Redesigning a minibinder for a cyclic nucleotide-binding domain

The target is a cyclic nucleotide-binding domain-containing protein from Syntrophobacteraceae.

Target sequence: MYILQTDLFRDLDNQIIRRFMDESEKVTFEADTILFREGDPAEYFYVFLKGQVKLSLEEGSFVAYLVSKPGEVFGWSSLLERSAYSATATSLSETRAVRIPGAKMREILESQPESAMRFYRRLAKTLGARLLKAYEAVTSVSRAHSAESHGTGQILSMDLPH

Starting binder: MKKLKSYQEYVKALNSFFEQFENAEEVSEEALELLKSLVKYFKDRGEDPYTLADYFNMYILLEVDPEEAEKGKKKLKEFKKLLKEVIKEV

Predicted starting complex, target first:
């Protein structure tokens, strides 16, 4: 059950996990397939099983993260009401994943407020840690630009890398 | 049986047992000890260890290759019978 390796599911009631999995589906993408685009309505939360997925910004010009380990998650924006994906996901090889409708996950979590609080607290900790890393990357690039000549074209990932 | 002390140990034992059980004609002593440890993990938390049958079904449906699905349904029936026996023992 690589699906259970995500830290987001730790300490959840097993009934909640079962309900998530009941709403989930197995999906397969051929190589070079766009799973979703930056700005698309964020409908699905994904759990990676096999293959390789590239997360990119600015129409693929900048690679933000490479999803390659079983149990890694991506498409977290689907857990936020009326949100859009913050990166484009593209398969680099034949890719297998499990996806869960974000609306269903929210509905299930809302039915169990204590479980929802633990889940969202853990999500907030993860997102907060990534935001701090993004600040460090931006600060380093800004110092390099100030110390050297004016730099061009560098992308800083401000989005969740997975 | 080994006591599972963390979520990571639990998930590792669960994955190891499901892979061994799906592919085995007979239940090994190692697989049986893993199952006992998993049942105890659920009981120690006040949770229903028969939930493991639901998780095995989900493993077959979601993570196993489609060509193995019919074999998996047979293994699910075998697992449910074994799990009921182990629950009584642990």
């Amino acid at each position: 059950m690589y699906i259970l390796q995500t830290d987001l599911f730790r300490d959840l009631d097993n009934q909640i996990i079962r309900r998530f999995m009941d709403e989930s589906e197995k999906v397969t993408f051929e190589a070079d397939t766009i799973l979703f685009r930056e700005g698309d309505p964020a409908e699905y939360f994904y759990v990676f099983l096999k293959g390789q997925v590239k997360l990119s910004l600015e129409e693929g010009s900048f690679v933000a993260y490479l999803v390659s380990k079983p149990g890694e998650v991506f498409g977290w924006s689907s857990l936020l009401e009326r949100s859009a994906y913050s990166a484009t996901a593209t398969s680099l090889s034949e890719t297998r994943a499990v996806r869960i409708p974000g609306a269903k996950m929210r509905e299930i979590l809302e039915s169990q407020p204590e479980s929802a609080m633990r889940f969202y607290r853990r999500l907030a900790k993860t997102l907060g840690a990534r935001l701090l890393k993004a600040y460090e990357a931006v600060t380093s690039v800004s110092r390099a630009h100030s110390a050297e000549s004016h730099g061009t074209g560098q992308i800083l990932s401000m989005d969740l890398p997975h | 049986m080994k006591k599972l002390k963390s979520y990571q140990e639990y998930v590792k034992a669960l994955n190891s047992f499901f892979e061994q059980f799906e592919n085995a004609e007979e239940v090994s002593e190692e697989a049986l000890e893993l199952l006992k440890s998993l049942v105890k993990y659920f009981k120690d938390r006040g949770e229903d260890p028969y939930t493991l049958a639901d998780y095995f079904n989900m493993y077959i449906l979601l993570e196993v290759d489609p060509e193995e699905a019919e074999k998996g349904k047979k293994k699910l029936k075998e697992f449910k019978k074994l799990l009921k026996e182990v629950i009584k023992e642990v």

All structures and effects of sequence changes described here are computed predictions, not measurements.

Would Tyr59Ala with Pro66Arg be worth adopting in the starting binder? No, predicted binding falls sharply. In the binder's third helix, Tyr59 rests against the target's Met1, while Pro66, in the fourth, only grazes the target's Lys26. The candidate has no reliable placement on the target. Losing the ring may expose Met1, and arginine may repel Lys26, but the effects cannot be separated.

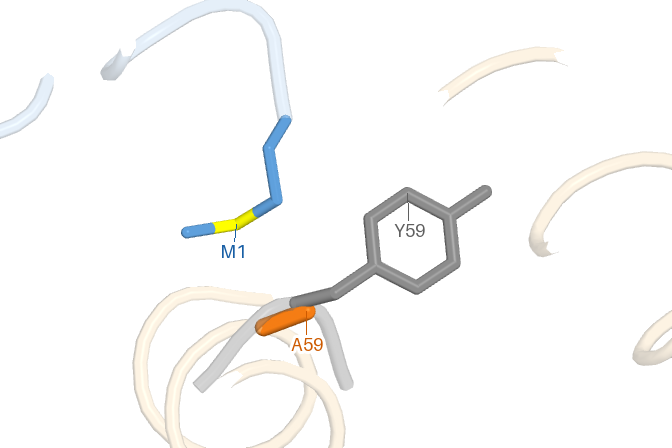
Tyr59Ala overlaid on the parent's pose near Met1, with the old side chain gray, the new one orange and target residues blue. Here and below, any dashes link polar atoms that lie close in one sampled model; the text goes by what most predictions agree on, which may be fewer bonds.

What is the predicted effect of Tyr7Trp with Asp65Pro on binding? Strongly negative. Tyr7, in the binder's first helix, hydrogen bonds to the target's Leu4 backbone and touches Leu4, Phe9 and Arg10. The binder's loop residue Asp65 forms a salt bridge with the target's Arg96. Tryptophan lacks the hydroxyl and proline the charge, and either loss could explain why no convincing complex emerges.

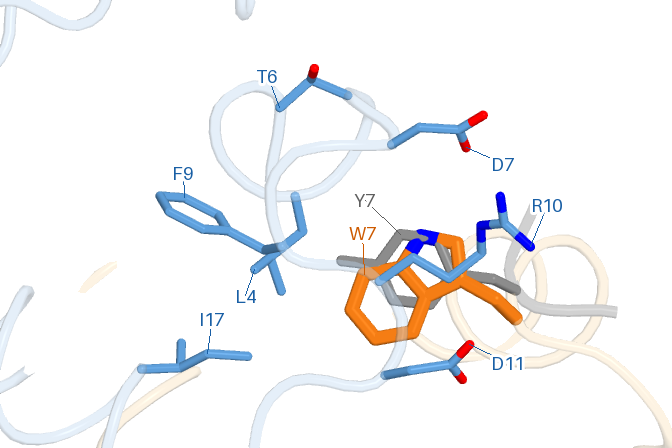
Tyr7Trp near the target's Leu4, Phe9 and Arg10.

Is Asp54Tyr a gain, a loss or neutral for predicted binding? A gain, and this candidate becomes the parent. The third-helix aspartate gives up its salt bridge with the target's Arg18. Tyrosine instead lies against the target's Arg18 and Met21, hydrogen bonding to the Arg18 backbone and Asp22. That wider reach seems to outweigh losses elsewhere, including the contact between the binder's Phe18 and the target's Met1.

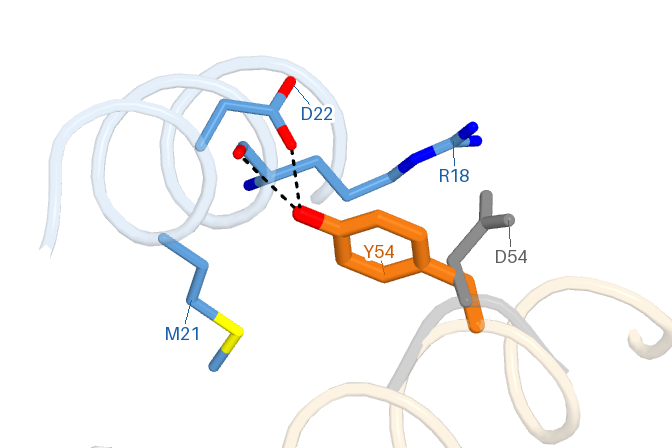
Asp54Tyr beside the target's Arg18, Met21 and Asp22.

Does Tyr7Ser with Gln8Met leave binding intact? No, it is predicted to impair it badly, leaving no dependable pose. The binder's Gln8 only brushes the target's Asp7 and Arg10, so suspicion falls on position 7. Serine has a hydroxyl, but is probably too short to reach the target's Leu4 backbone or cover Arg10 as tyrosine does.

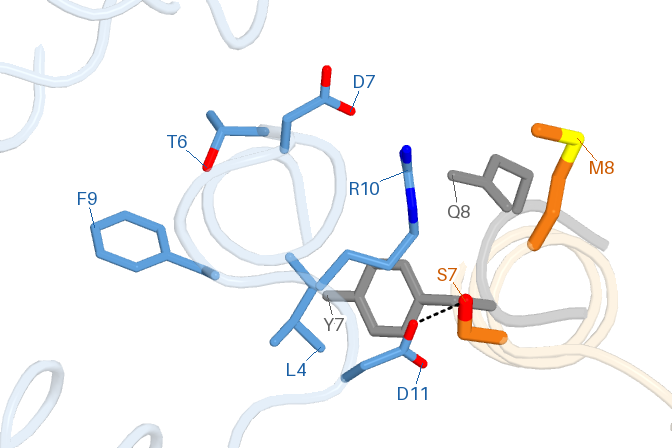
Tyr7Ser and Gln8Met near the target's Leu4, Asp7 and Arg10.

Do Met58Tyr and Leu62Val leave the binder better or worse than the parent? Better, by prediction, and both are carried forward. In the third helix, Met58 touches only the target's Met21, whereas tyrosine also reaches Met1 and Ile3 and hydrogen bonds to Ser24. Valine gives up leucine's contacts with the target's Ile3, Ser24 and Glu25, but its backbone hydrogen bonds to Lys26. The smaller residue may make room for the ring, though neither change is tested alone.

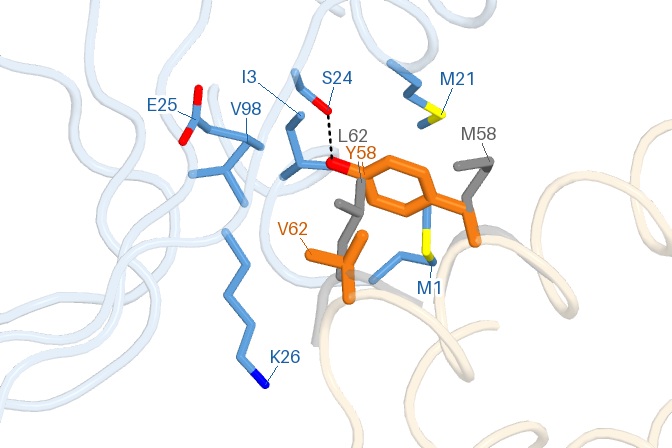
Met58Tyr and Leu62Val among the target's Met1, Ile3, Met21, Ser24 and Lys26.

If Tyr7Phe and Glu47Pro were adopted, would they be worth keeping? No, modelled binding declines steeply, and the binder's position becomes uncertain. Phenylalanine cannot make Tyr7's hydrogen bond to the target's Leu4, and proline cannot replace the one from the binder's loop residue Glu47 to the target's Asn14. Proline could also distort that loop.

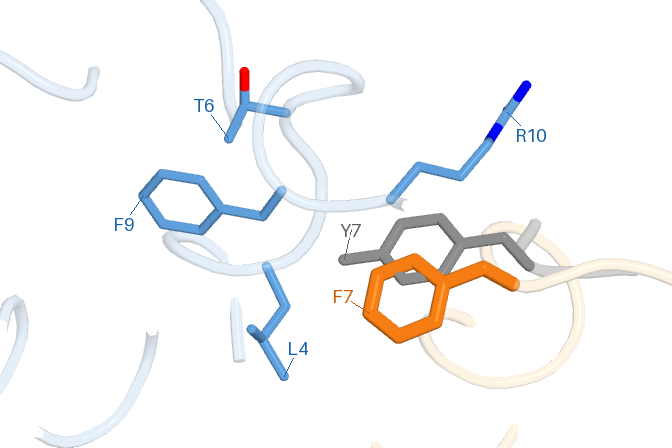
Tyr7Phe overlaid on the parent's pose near the target's Leu4 and Arg10.

What effect are Tyr55Lys and Tyr58Glu expected to have on binding? A very negative one. Both third-helix rings lie against the target's Met1 and Met21, with Tyr55 also hydrogen bonding to Asn14 and Tyr58 to Ser24. No credible pose survives, plausibly because charged groups are costly to bury against such a greasy surface.

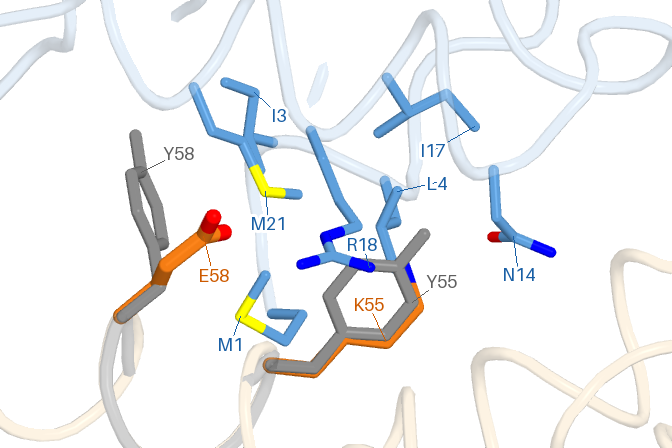
Tyr55Lys and Tyr58Glu overlaid on the parent's pose near the target's Met1, Ile3, Asn14 and Met21.

Would you label Asn15Asp with Tyr55Ala a gain, a loss or neutral? A large predicted loss, without a trustworthy complex. Asn15, in the binder's first helix, hydrogen bonds to the target's Met1 backbone, and aspartate cannot donate a hydrogen bond as asparagine can. Alanine at 55 would leave a gap over the target's Met1, Asn14 and Met21. Either could be responsible.

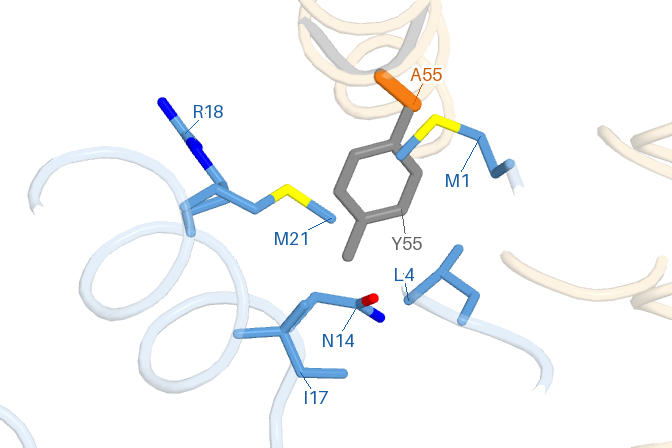
Tyr55Ala overlaid on the parent's pose near the target's Met1, Asn14 and Met21.

Does binding survive Tyr54Asp with Tyr55Phe? Yes, and it is predicted to improve greatly, making this the new parent. Asp54 restores the salt bridge with the target's Arg18. Phe55 loses the hydrogen bond to the target's Asn14 but still touches Met1, Asn14 and Met21, and adds Ile17 and Arg18. The binder's Tyr10 now hydrogen bonds to that asparagine and its Val62 meets the target's Val98, although Tyr58 lets go of the target's Ser24.

A ring without a hydroxyl may settle better into this largely nonpolar patch, but the credit belongs to the pair. Since tyrosine at 54 helped earlier, the preference there may depend on its neighbours.

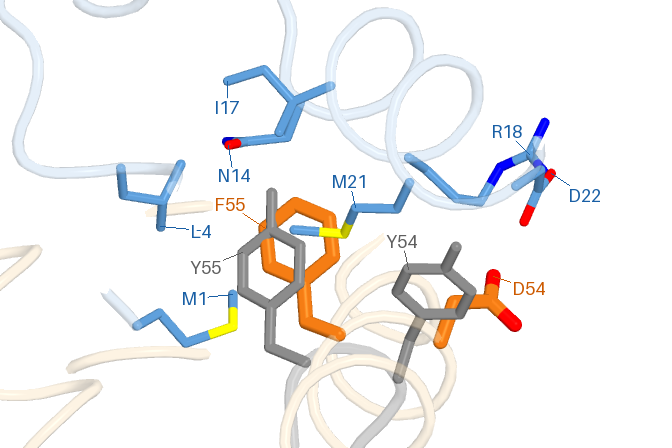
Tyr54Asp and Tyr55Phe beside the target's Met1, Asn14, Ile17, Arg18 and Met21.

Is predicted binding better or worse with Phe55Asn and Pro66Met? Far worse, with no settled pose. The binder's Pro66 makes only glancing contact with the target's Lys26 and Arg96, so the likelier cause is at 55, where a small polar amide can hardly replace a ring against the target's Met1, Ile17 and Met21.

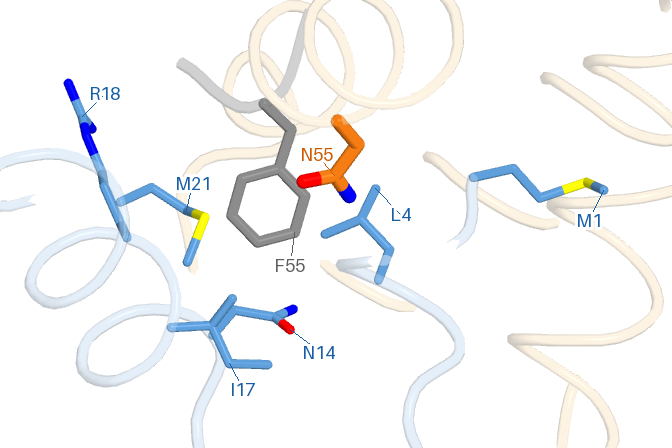
Phe55Asn near the target's Met1, Ile17 and Met21.

Would Tyr10Phe with Glu47His be worth keeping? No, computed binding drops heavily and the pose becomes unreliable. The binder's first-helix Tyr10 and its Glu47 both hydrogen bond to the target's Asn14, with Glu47 engaging the backbone too. Histidine removes a negative charge close to the target's Asp13, which might have helped, but disturbing both of these partners of Asn14 probably costs more.

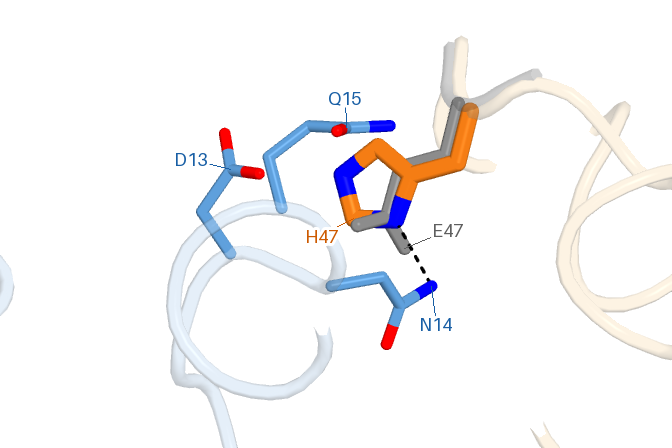
Glu47His near the target's Asp13, Asn14 and Gln15.

What, is the predicted effect of Tyr7Phe alone? Negative. The binder's ring still touches the target's Arg10 and picks up Phe9, but loses both its packing against Leu4 and the hydrogen bond to that residue's backbone. As only the hydroxyl is removed, that group appears to hold the ring in place.

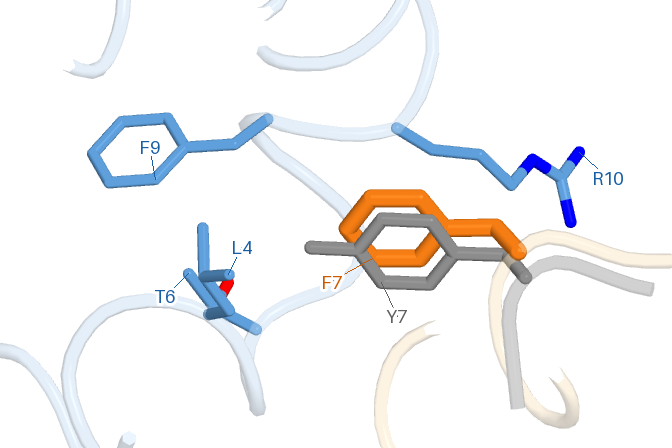
Tyr7Phe beside the target's Leu4, Phe9 and Arg10.

Does Asp65Glu count as a gain, a loss or neutral? A loss in predicted binding. The longer acid in the binder's loop makes the same salt bridge with the target's Arg96, so the contacts do not explain the decline.

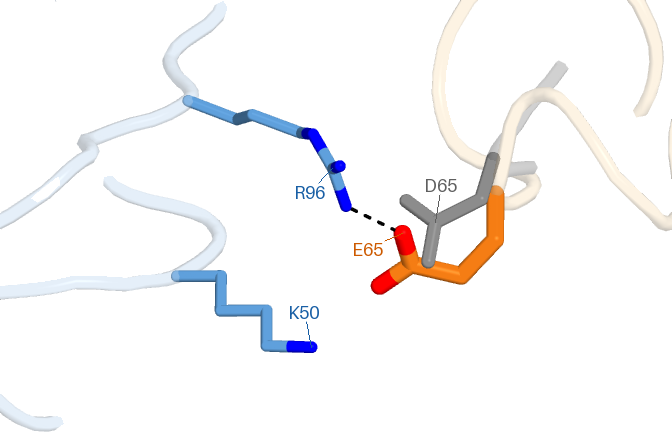
Asp65Glu near the target's Lys50 and Arg96.

Does Phe55Arg leave binding intact? No, the predicted damage is severe, and no plausible complex forms. Arginine would bring positive charge beside the target's Arg18 and into the patch formed by Met1, Ile17 and Met21. This single change supports what the paired ones suggest, that the binder needs a nonpolar ring here.

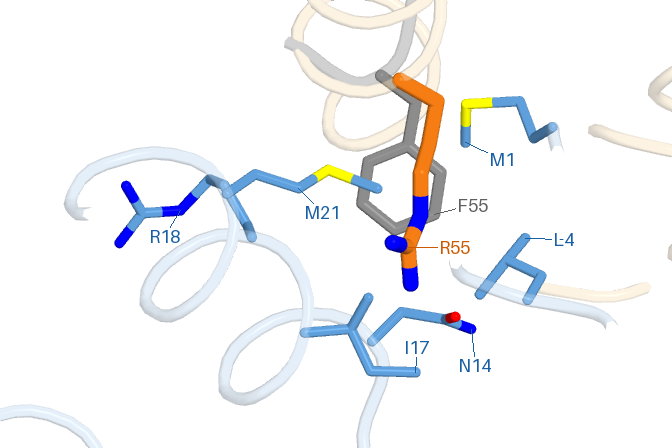
Phe55Arg overlaid on the parent's pose near the target's Met1, Ile17, Arg18 and Met21.

Is the binder better or worse than the parent with Glu63Ala? Much worse, by prediction. At the end of the binder's third helix, Glu63 lies against the target's Met1 and Tyr2 and hydrogen bonds to the backbone of Tyr2 and Ile3. Alanine makes no lasting contact, and the binder's Val62 also loses the target's Val98. The carboxylate probably anchors this edge by accepting hydrogen bonds from backbone amides.

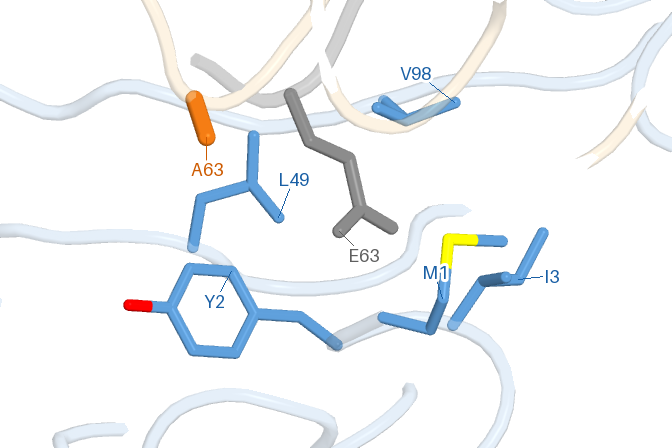
Glu63Ala near the target's Met1, Tyr2, Ile3 and Val98.

The best design carries Tyr55Phe, Met58Tyr and Leu62Val, with position 54 back at aspartate. It has a confidently modelled interface and is predicted to bind far better than the starting binder.

Final binder: MKKLKSYQEYVKALNSFFEQFENAEEVSEEALELLKSLVKYFKDRGEDPYTLADFFNYYILVEVDPEEAEKGKKKLKEFKKLLKEVIKEV

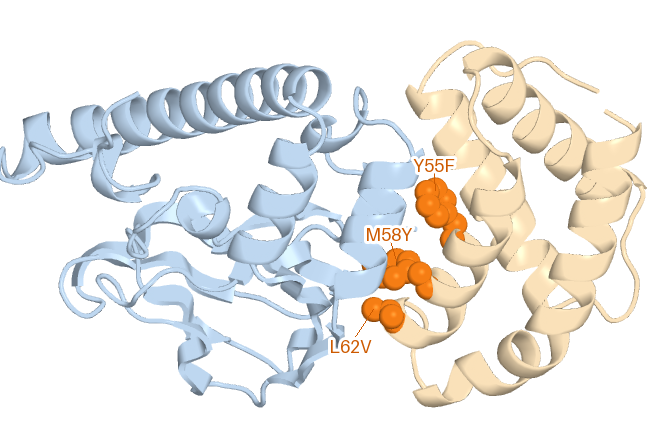
The final complex, with the target pale blue, the binder pale orange and side chains that differ from the start as orange spheres.

The predictions favor aromatic cover for the target's Met1, Ile3, Ile17 and Met21, supplied by the binder's Phe55, Tyr58 and Tyr59, with a compact Val62 alongside. Around that patch they favor precise polar partners: tyrosine at binder position 7 for the target's Leu4 backbone, glutamate at 63 for the Tyr2 and Ile3 backbone, and aspartate at 65 for Arg96. Aspartate at 54 suits the target's Arg18, at least beside Phe55. The binder's Tyr10 and Glu47, which hold the target's Asn14, and its Asn15, which holds the Met1 backbone, also look worth preserving, although they and Tyr59 are only ever changed in pairs.

The predictions disfavor charged or small residues at binder position 55, and removing the side chains that hydrogen bond to the target's backbone. Even conservative swaps deserve caution, since dropping the hydroxyl at 7 or lengthening the acid at 65 is enough to weaken predicted binding.